# Designing an antibody against a phage transcription regulator

The target was the negative regulator of transcription from an Escherichia phage.

Target sequence: MHMNKRTNRQDWHRADIVAELRKRNMSLAELGRSNHLSSSTLKNALDKRYPKAEKIIADALGMTPQDIWPSRY

Starting antibody Fv, with the heavy and light chains each numbered sequentially: VH: QVQLVQSGAEVKKPGASVKVSCKASGYTITNHHINWVRQAPGQGLEWMGWIYPSLGKTNYAQKVQGRVTMTADTSTSTAYMDLRSLRSDDTAVYYCARLVYYDDGNNRAVWGQGTTVTVSS VL: DIVMTQTPLSLSVTPGQPASISCKSSQSLLLGERFDMLYWYLQKPGQPPQLLIYKASNRASGVPDRFSGSGSGTDFTLKISRVEAEDVGIYYCMQTLDVPITFGQGTKVEIK

Here is the predicted structure of the unmutated complex.
């Protein structure tokens, strides 16, 4: 069985993540403050694996971290 | 285990208001949208809106815009839906729900048990 | 608003036989060319809805493998390979691509 049917989708571009948050009237800065984290902490999740920040962003978008960053999981 | 427990049934007259509560247990309601969905007798599901509790950000369906207020109290893990200027066609079962979320490797949904609101003269 | 149209609206099935429910959306539910924001719920009599399928084709935890979802874009299908008595209820497709979140009208499945 060749189970290579599921392709490894690319991670979301940071611009797409920000755009989806803005559709919901949210910003990374607001999410950081409401979770007692700096906005730079959440921005770091856009560049590298950071499970806590990834979950905060994903939850705000109604998605899983794997939906947004499939390469990291 | 995550549960949403809603307040009891309400009977109201046209023009009144109703406030339905939705208490979460098994998690803190800060970082997940709480959706409100209603179902009139014999009808399908109708989304009313959502709230993101930690930010108080809301989005309301156009049909109820101006008559509904959704709030959350994160200290008590309780969400509220206040519907004003009730009409007979607001008679429905009202649900709170986390429609889809990810928890520890699982994609889940959780719905409250529903709150029947009857609006009659 | 994204309009979700289910067919049929009612389905009467002999126990052990397959059932198929169609859901069509007025616009593509595909997010970023990645996955469809389409979900299937079952509402059993007297109960709140329960999640069966997420992202068009993935079974939720605890859902029997006789349930399967397929489709992409605007056309989606829920199949039940062998209908059992416990599968009776109303099936809804739901989209979360855009607000307002919208549901199909529902498909009532009965045993004959």

All structures and effects on binding described here were predicted by computer rather than measured.

## Trial 1: Light K55->R

Light K55, in CDR-L2, formed a salt bridge with target D67. Replacing it with arginine was computed to be unfavorable, so the starting antibody remained the working design.

The variant could not be placed reliably on the target, leaving no contacts to interpret. Since arginine kept the positive charge, the trouble may have been its larger, flatter tip.

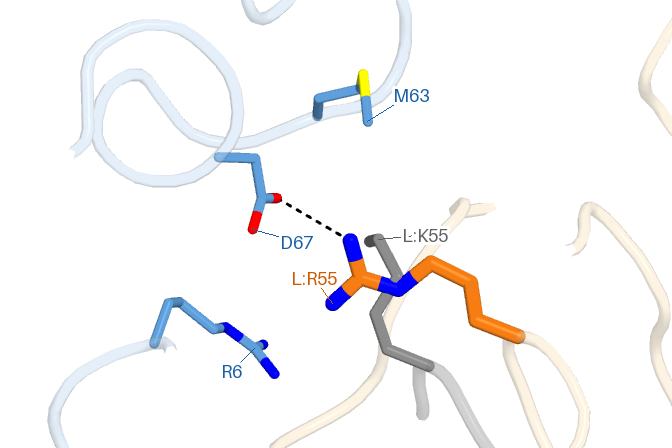
Light K55->R, with the old side chain in gray, the new one in orange, and target R6, M63 and D67 in blue. Only one of the repeated predictions is pictured each time, with dashes for its possible hydrogen bonds; the text counts only contacts that most of the models share.

## Trial 2: Light R34->N

In CDR-L1, light R34 hydrogen-bonded to the backbone of target Q10 and D11 and rested against target W12. With asparagine there, predicted binding was about the same, and the change was dropped.

Asparagine found no lasting partner. Elsewhere, heavy S54 and Y101 gained hydrogen bonds to target S34 and the backbone of target G62, respectively, while heavy K57 and Y102 gave up contacts. The gains may have offset the losses.

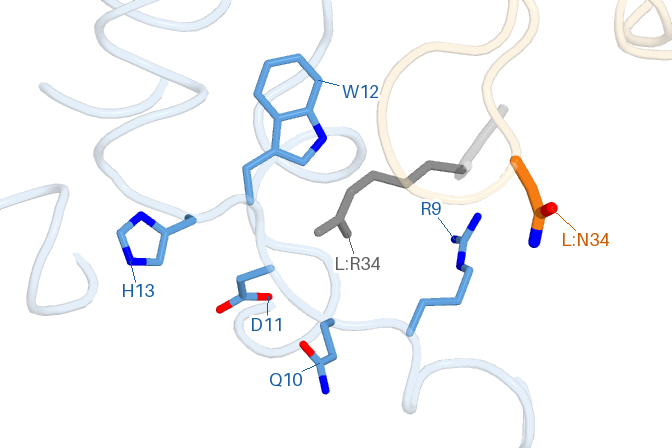
Light R34->N beside the target stretch from R9 to H13.

## Trial 3: Light E33->R and light F35->M

Both changes fell in CDR-L1, where light E33 had no consistent target contact and light F35 lay against target D67. Together they were computed to be roughly neutral, and neither was kept.

The arginine hydrogen-bonded to the backbone of target N8 and touched target R9 and Q10. The flexible methionine reached target W12, M63 and D67, while light R34 shifted its packing from target W12 to N8. Broader contact evidently did not guarantee a better prediction.

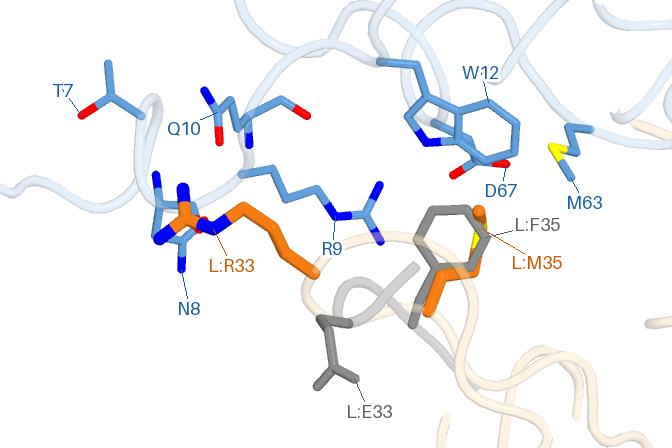
Light E33->R and F35->M with target residues including N8, R9, Q10, W12, M63 and D67.

## Trial 4: Heavy H32->K

Heavy H32, in CDR-H1, sat against target D59 and hydrogen-bonded to it. The lysine variant was expected to be a weaker binder, and histidine stayed.

No dependable bound structure emerged. Lysine might seem a natural partner for aspartate, but target K55 was also nearby, so repulsion between positive charges is one possible explanation.

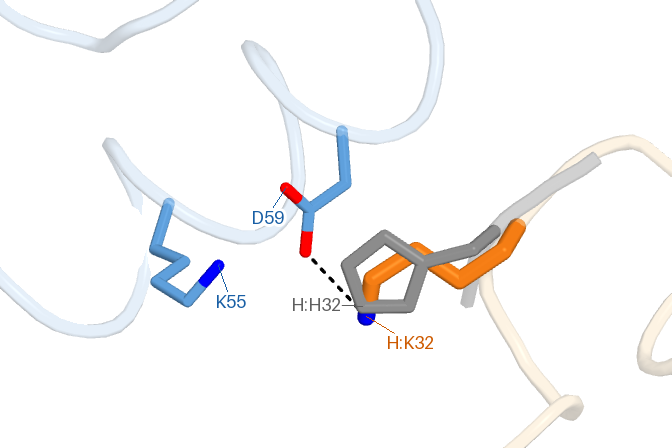
Heavy H32->K near target K55 and D59.

## Trial 5: Light R34->I

This change put isoleucine in place of light R34, which touched target W12 and bonded to the backbone of target Q10 and D11. Expected binding hardly moved, and the working design kept arginine.

Isoleucine leaned on target R9. Meanwhile, heavy Y102 engaged target D59, and heavy D104 formed a salt bridge with target K55. With both a polar and a hydrophobic replacement tolerated, the arginine's hydrogen bonds appeared dispensable.

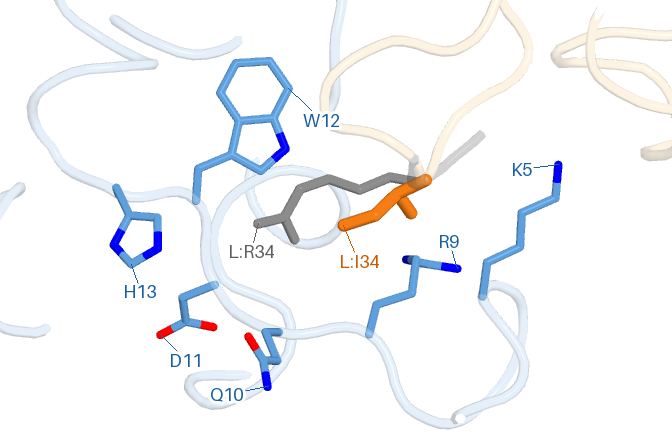
Light R34->I with target K5 and the stretch from R9 to H13.

## Trial 6: Heavy H33->S

Heavy H33, in CDR-H1, only grazed target M26, D59 and A60. Shortening it to serine was computed to be strongly unfavorable, and the change was discarded.

The predicted complex was too uncertain to inspect. The histidine ring may have filled space or supported neighboring side chains in a way that its faint contacts did not reveal.

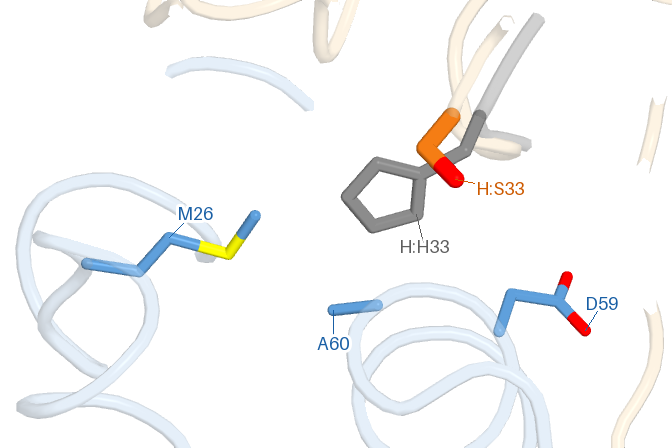
Heavy H33->S facing target M26, D59 and A60.

## Trial 7: Heavy H32->F and light E33->R

Heavy H32 hydrogen-bonded to target D59, whereas light E33 had no regular partner. Changing them to phenylalanine and arginine left predicted binding about level, so neither was carried forward.

Phenylalanine made no stable contact, and arginine merely brushed target T7. Unless the changes compensated for each other, the bond to target D59 mattered little. That suggests lysine's penalty in trial 4 came from something other than losing it.

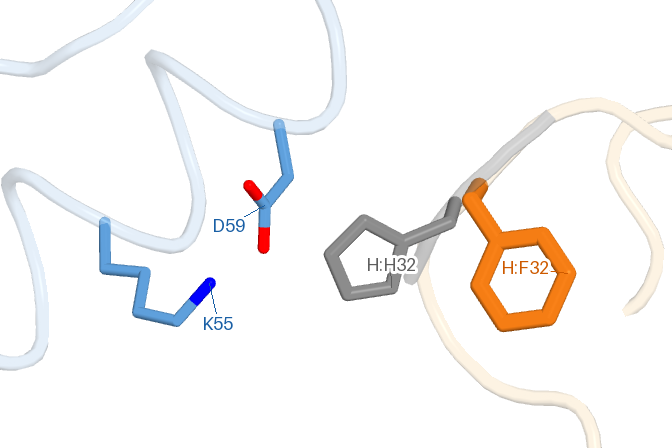
Heavy H32->F alongside target K55 and D59.

## Trial 8: Light E33->K

Here the charge of light E33, which had no steady hold on the target, was reversed on its own. The computed effect was negligible, and glutamate remained.

The new residue formed a backbone hydrogen bond with target N8, and light R34 also came to touch that residue. As with arginine at light position 33, reaching the target's N-terminal stretch seemed to offer little.

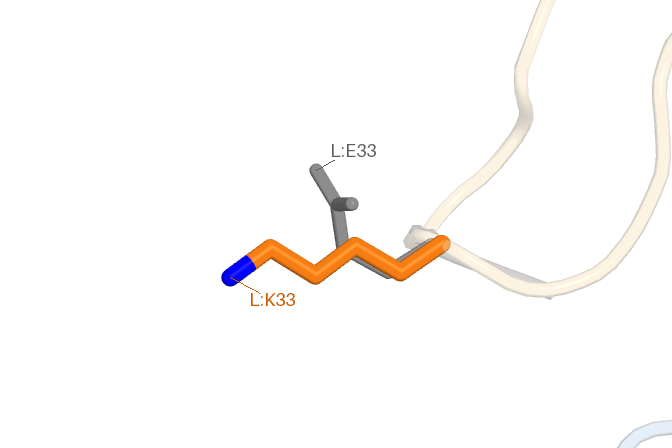
Light E33->K, with no target residue near enough to be drawn.

## Trial 9: Light G32->L

Light G32, in CDR-L1, had no side chain and no persistent contact with the target. With leucine in its place, the antibody was expected to be a much stronger binder, and it became the working design.

Leucine packed against target W12 and D16, and light F35 also gained contact with that tryptophan. A branched hydrocarbon suits the broad face of an indole ring, so burying this surface probably contributed. Replacing glycine may also have steadied the loop.

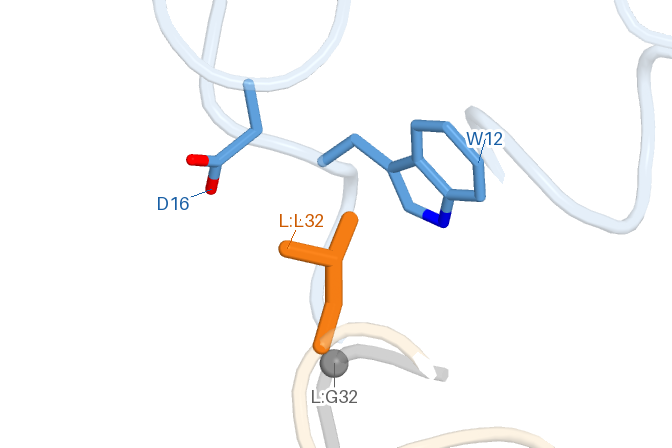
Light G32->L next to target W12 and D16.

## Trial 10: Heavy Y101->K

In CDR-H3, heavy Y101 made only glancing contact with target G62. Lysine was computed to be about as good as tyrosine and was not adopted.

It did not engage the target itself, but heavy D103 picked up contacts with target T64 and Q66, and heavy D104 paired with target K55. The loop seemed able to rearrange its contacts with little net effect.

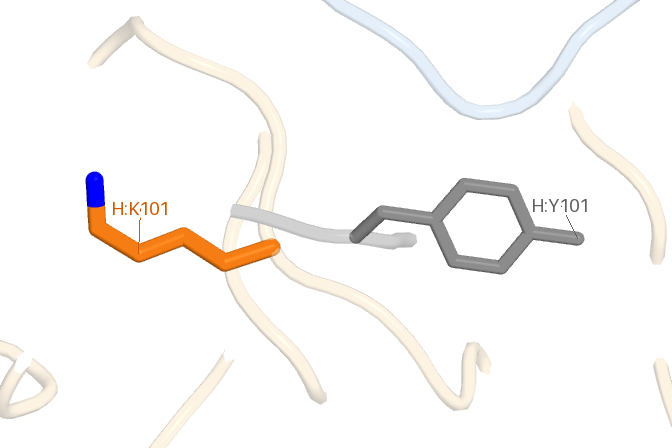
Heavy Y101->K, with the previous binder overlaid on the new pose and no target residue close enough to show.

## Trial 11: Heavy N31->R

Heavy N31, in CDR-H1, hydrogen-bonded to target N35. Arginine there was expected to give a weaker binder, so the working design retained asparagine.

The longer side chain lay against target N35 and I56 and formed a salt bridge with target D59. However, it lost the original hydrogen bond and brought its charge close to target K55. Those costs may have outweighed the salt bridge, echoing the result for lysine at heavy position 32.

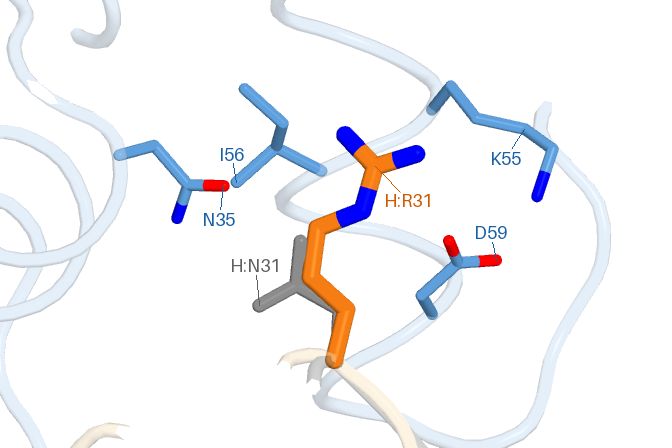
Heavy N31->R among target N35, K55, I56 and D59.

## Trial 12: Light L32->K

Light L32, introduced in trial 9, rested on target W12 and D16. Exchanging it for lysine was computed to be unfavorable, and leucine stayed.

Lysine touched both residues and added a salt bridge with target D16, but light F35 lost contact with target W12, as did heavy W50 with target R24. Charged groups must shed water to pair up, and this site probably benefited more from hydrophobic cover than from charge matching.

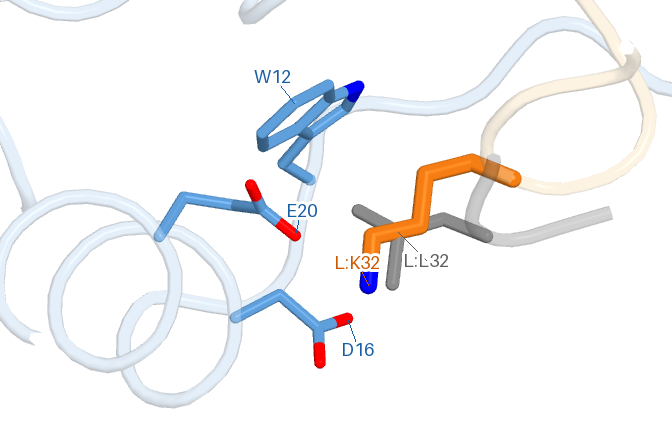
Light L32->K with target W12, D16 and E20.

## Trial 13: Heavy V100->N

Heavy V100, in CDR-H3, just skimmed target G62. The asparagine variant was expected to bind about equally well and was set aside.

Its amide hydrogen-bonded to the backbone of target G62. That bond may simply have replaced one with water, leaving little net gain.

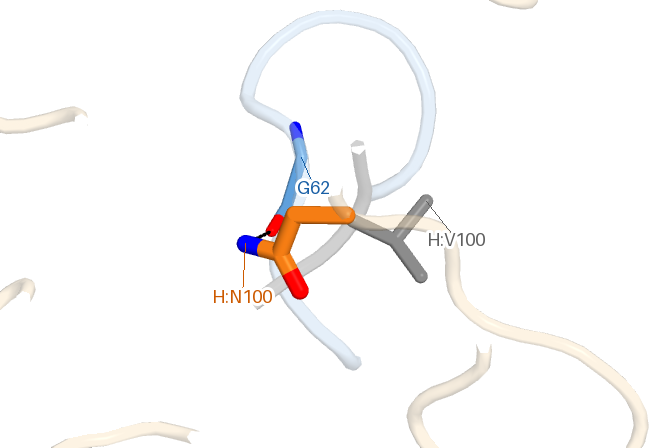
Heavy V100->N beside target G62.

## Trial 14: Heavy H33->Y

In the working design, heavy H33 lightly touched target R24, M26 and A60. Tyrosine was computed to be slightly favorable and joined light L32 in the working design.

The larger ring settled against target M26 and A60, and the residue hydrogen-bonded to the latter's backbone. Together with the serine result, this suggested a preference for a space-filling aromatic ring. Heavy W50 lost contact with target R24, and light F35 with target W12, perhaps limiting the benefit.

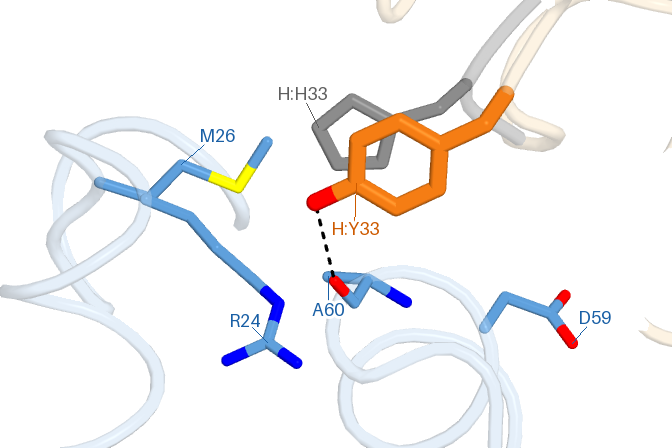
Heavy H33->Y with target R24, M26, D59 and A60.

## Trial 15: Heavy V100->P and light P100->S

Heavy V100 scarcely reached target G62, and light P100, in CDR-L3, had no sustained target contact. With proline and serine in their respective places, the antibody was expected to be a stronger binder, and both changes were kept.

Neither new residue held onto the target. Instead, heavy W50 regained target R24, while heavy Y52 left target L31 to touch target D59 and hydrogen-bond to the backbone of target A60. Light K55 lost its packing against target M63. Because proline restricts the backbone, altered loop shapes are a plausible cause, though neither change can be credited alone.

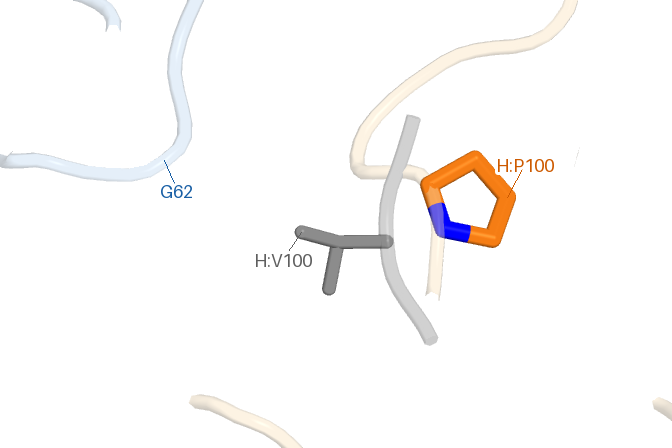
Heavy V100->P near target G62.

## The resulting design

The best design overall carried light G32->L, heavy H33->Y, heavy V100->P and light P100->S. It was expected to be a much stronger binder than the starting antibody, and its interface was predicted with confidence.

Final sequence: VH: QVQLVQSGAEVKKPGASVKVSCKASGYTITNHYINWVRQAPGQGLEWMGWIYPSLGKTNYAQKVQGRVTMTADTSTSTAYMDLRSLRSDDTAVYYCARLPYYDDGNNRAVWGQGTTVTVSS VL: DIVMTQTPLSLSVTPGQPASISCKSSQSLLLLERFDMLYWYLQKPGQPPQLLIYKASNRASGVPDRFSGSGSGTDFTLKISRVEAEDVGIYYCMQTLDVSITFGQGTKVEIK

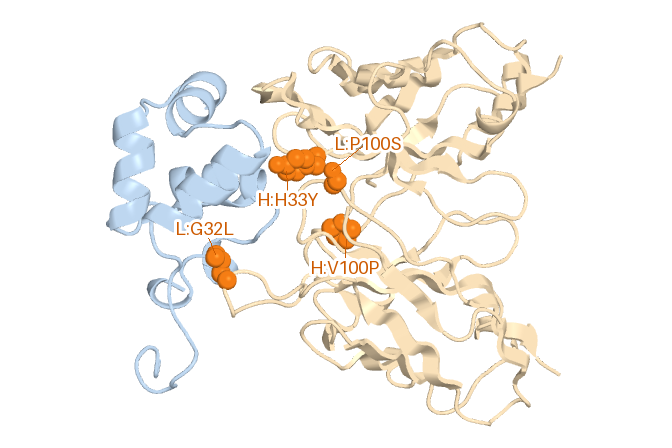
The whole final complex, with the target in pale blue, the binder in pale orange and the side chains that differ from the start as orange spheres.

## What this target wants from a binder

On the light chain, the predictions most clearly favored hydrophobic cover for target W12, with leucine at position 32 beside light L31. They also preferred lysine to arginine at light position 55, opposite target D67.

On the heavy chain, they favored an aromatic ring at position 33 against target M26 and A60, with tyrosine slightly ahead of histidine. Heavy Y52, L55 and K57 also surrounded target M26, with the lysine pairing with target E30, although these positions were never varied. Neutral asparagine suited heavy position 31, facing target N35. Proline at heavy position 100 and serine at light position 100 were favored as a pair, probably through loop shape.

The predictions argued against a small residue such as serine at heavy position 33, lysine in place of light L32, and positive charge at heavy positions 31 and 32, near target K55. New polar contacts from light position 33 or heavy position 100 brought no clear gain, and even a new salt bridge could accompany weaker predicted binding.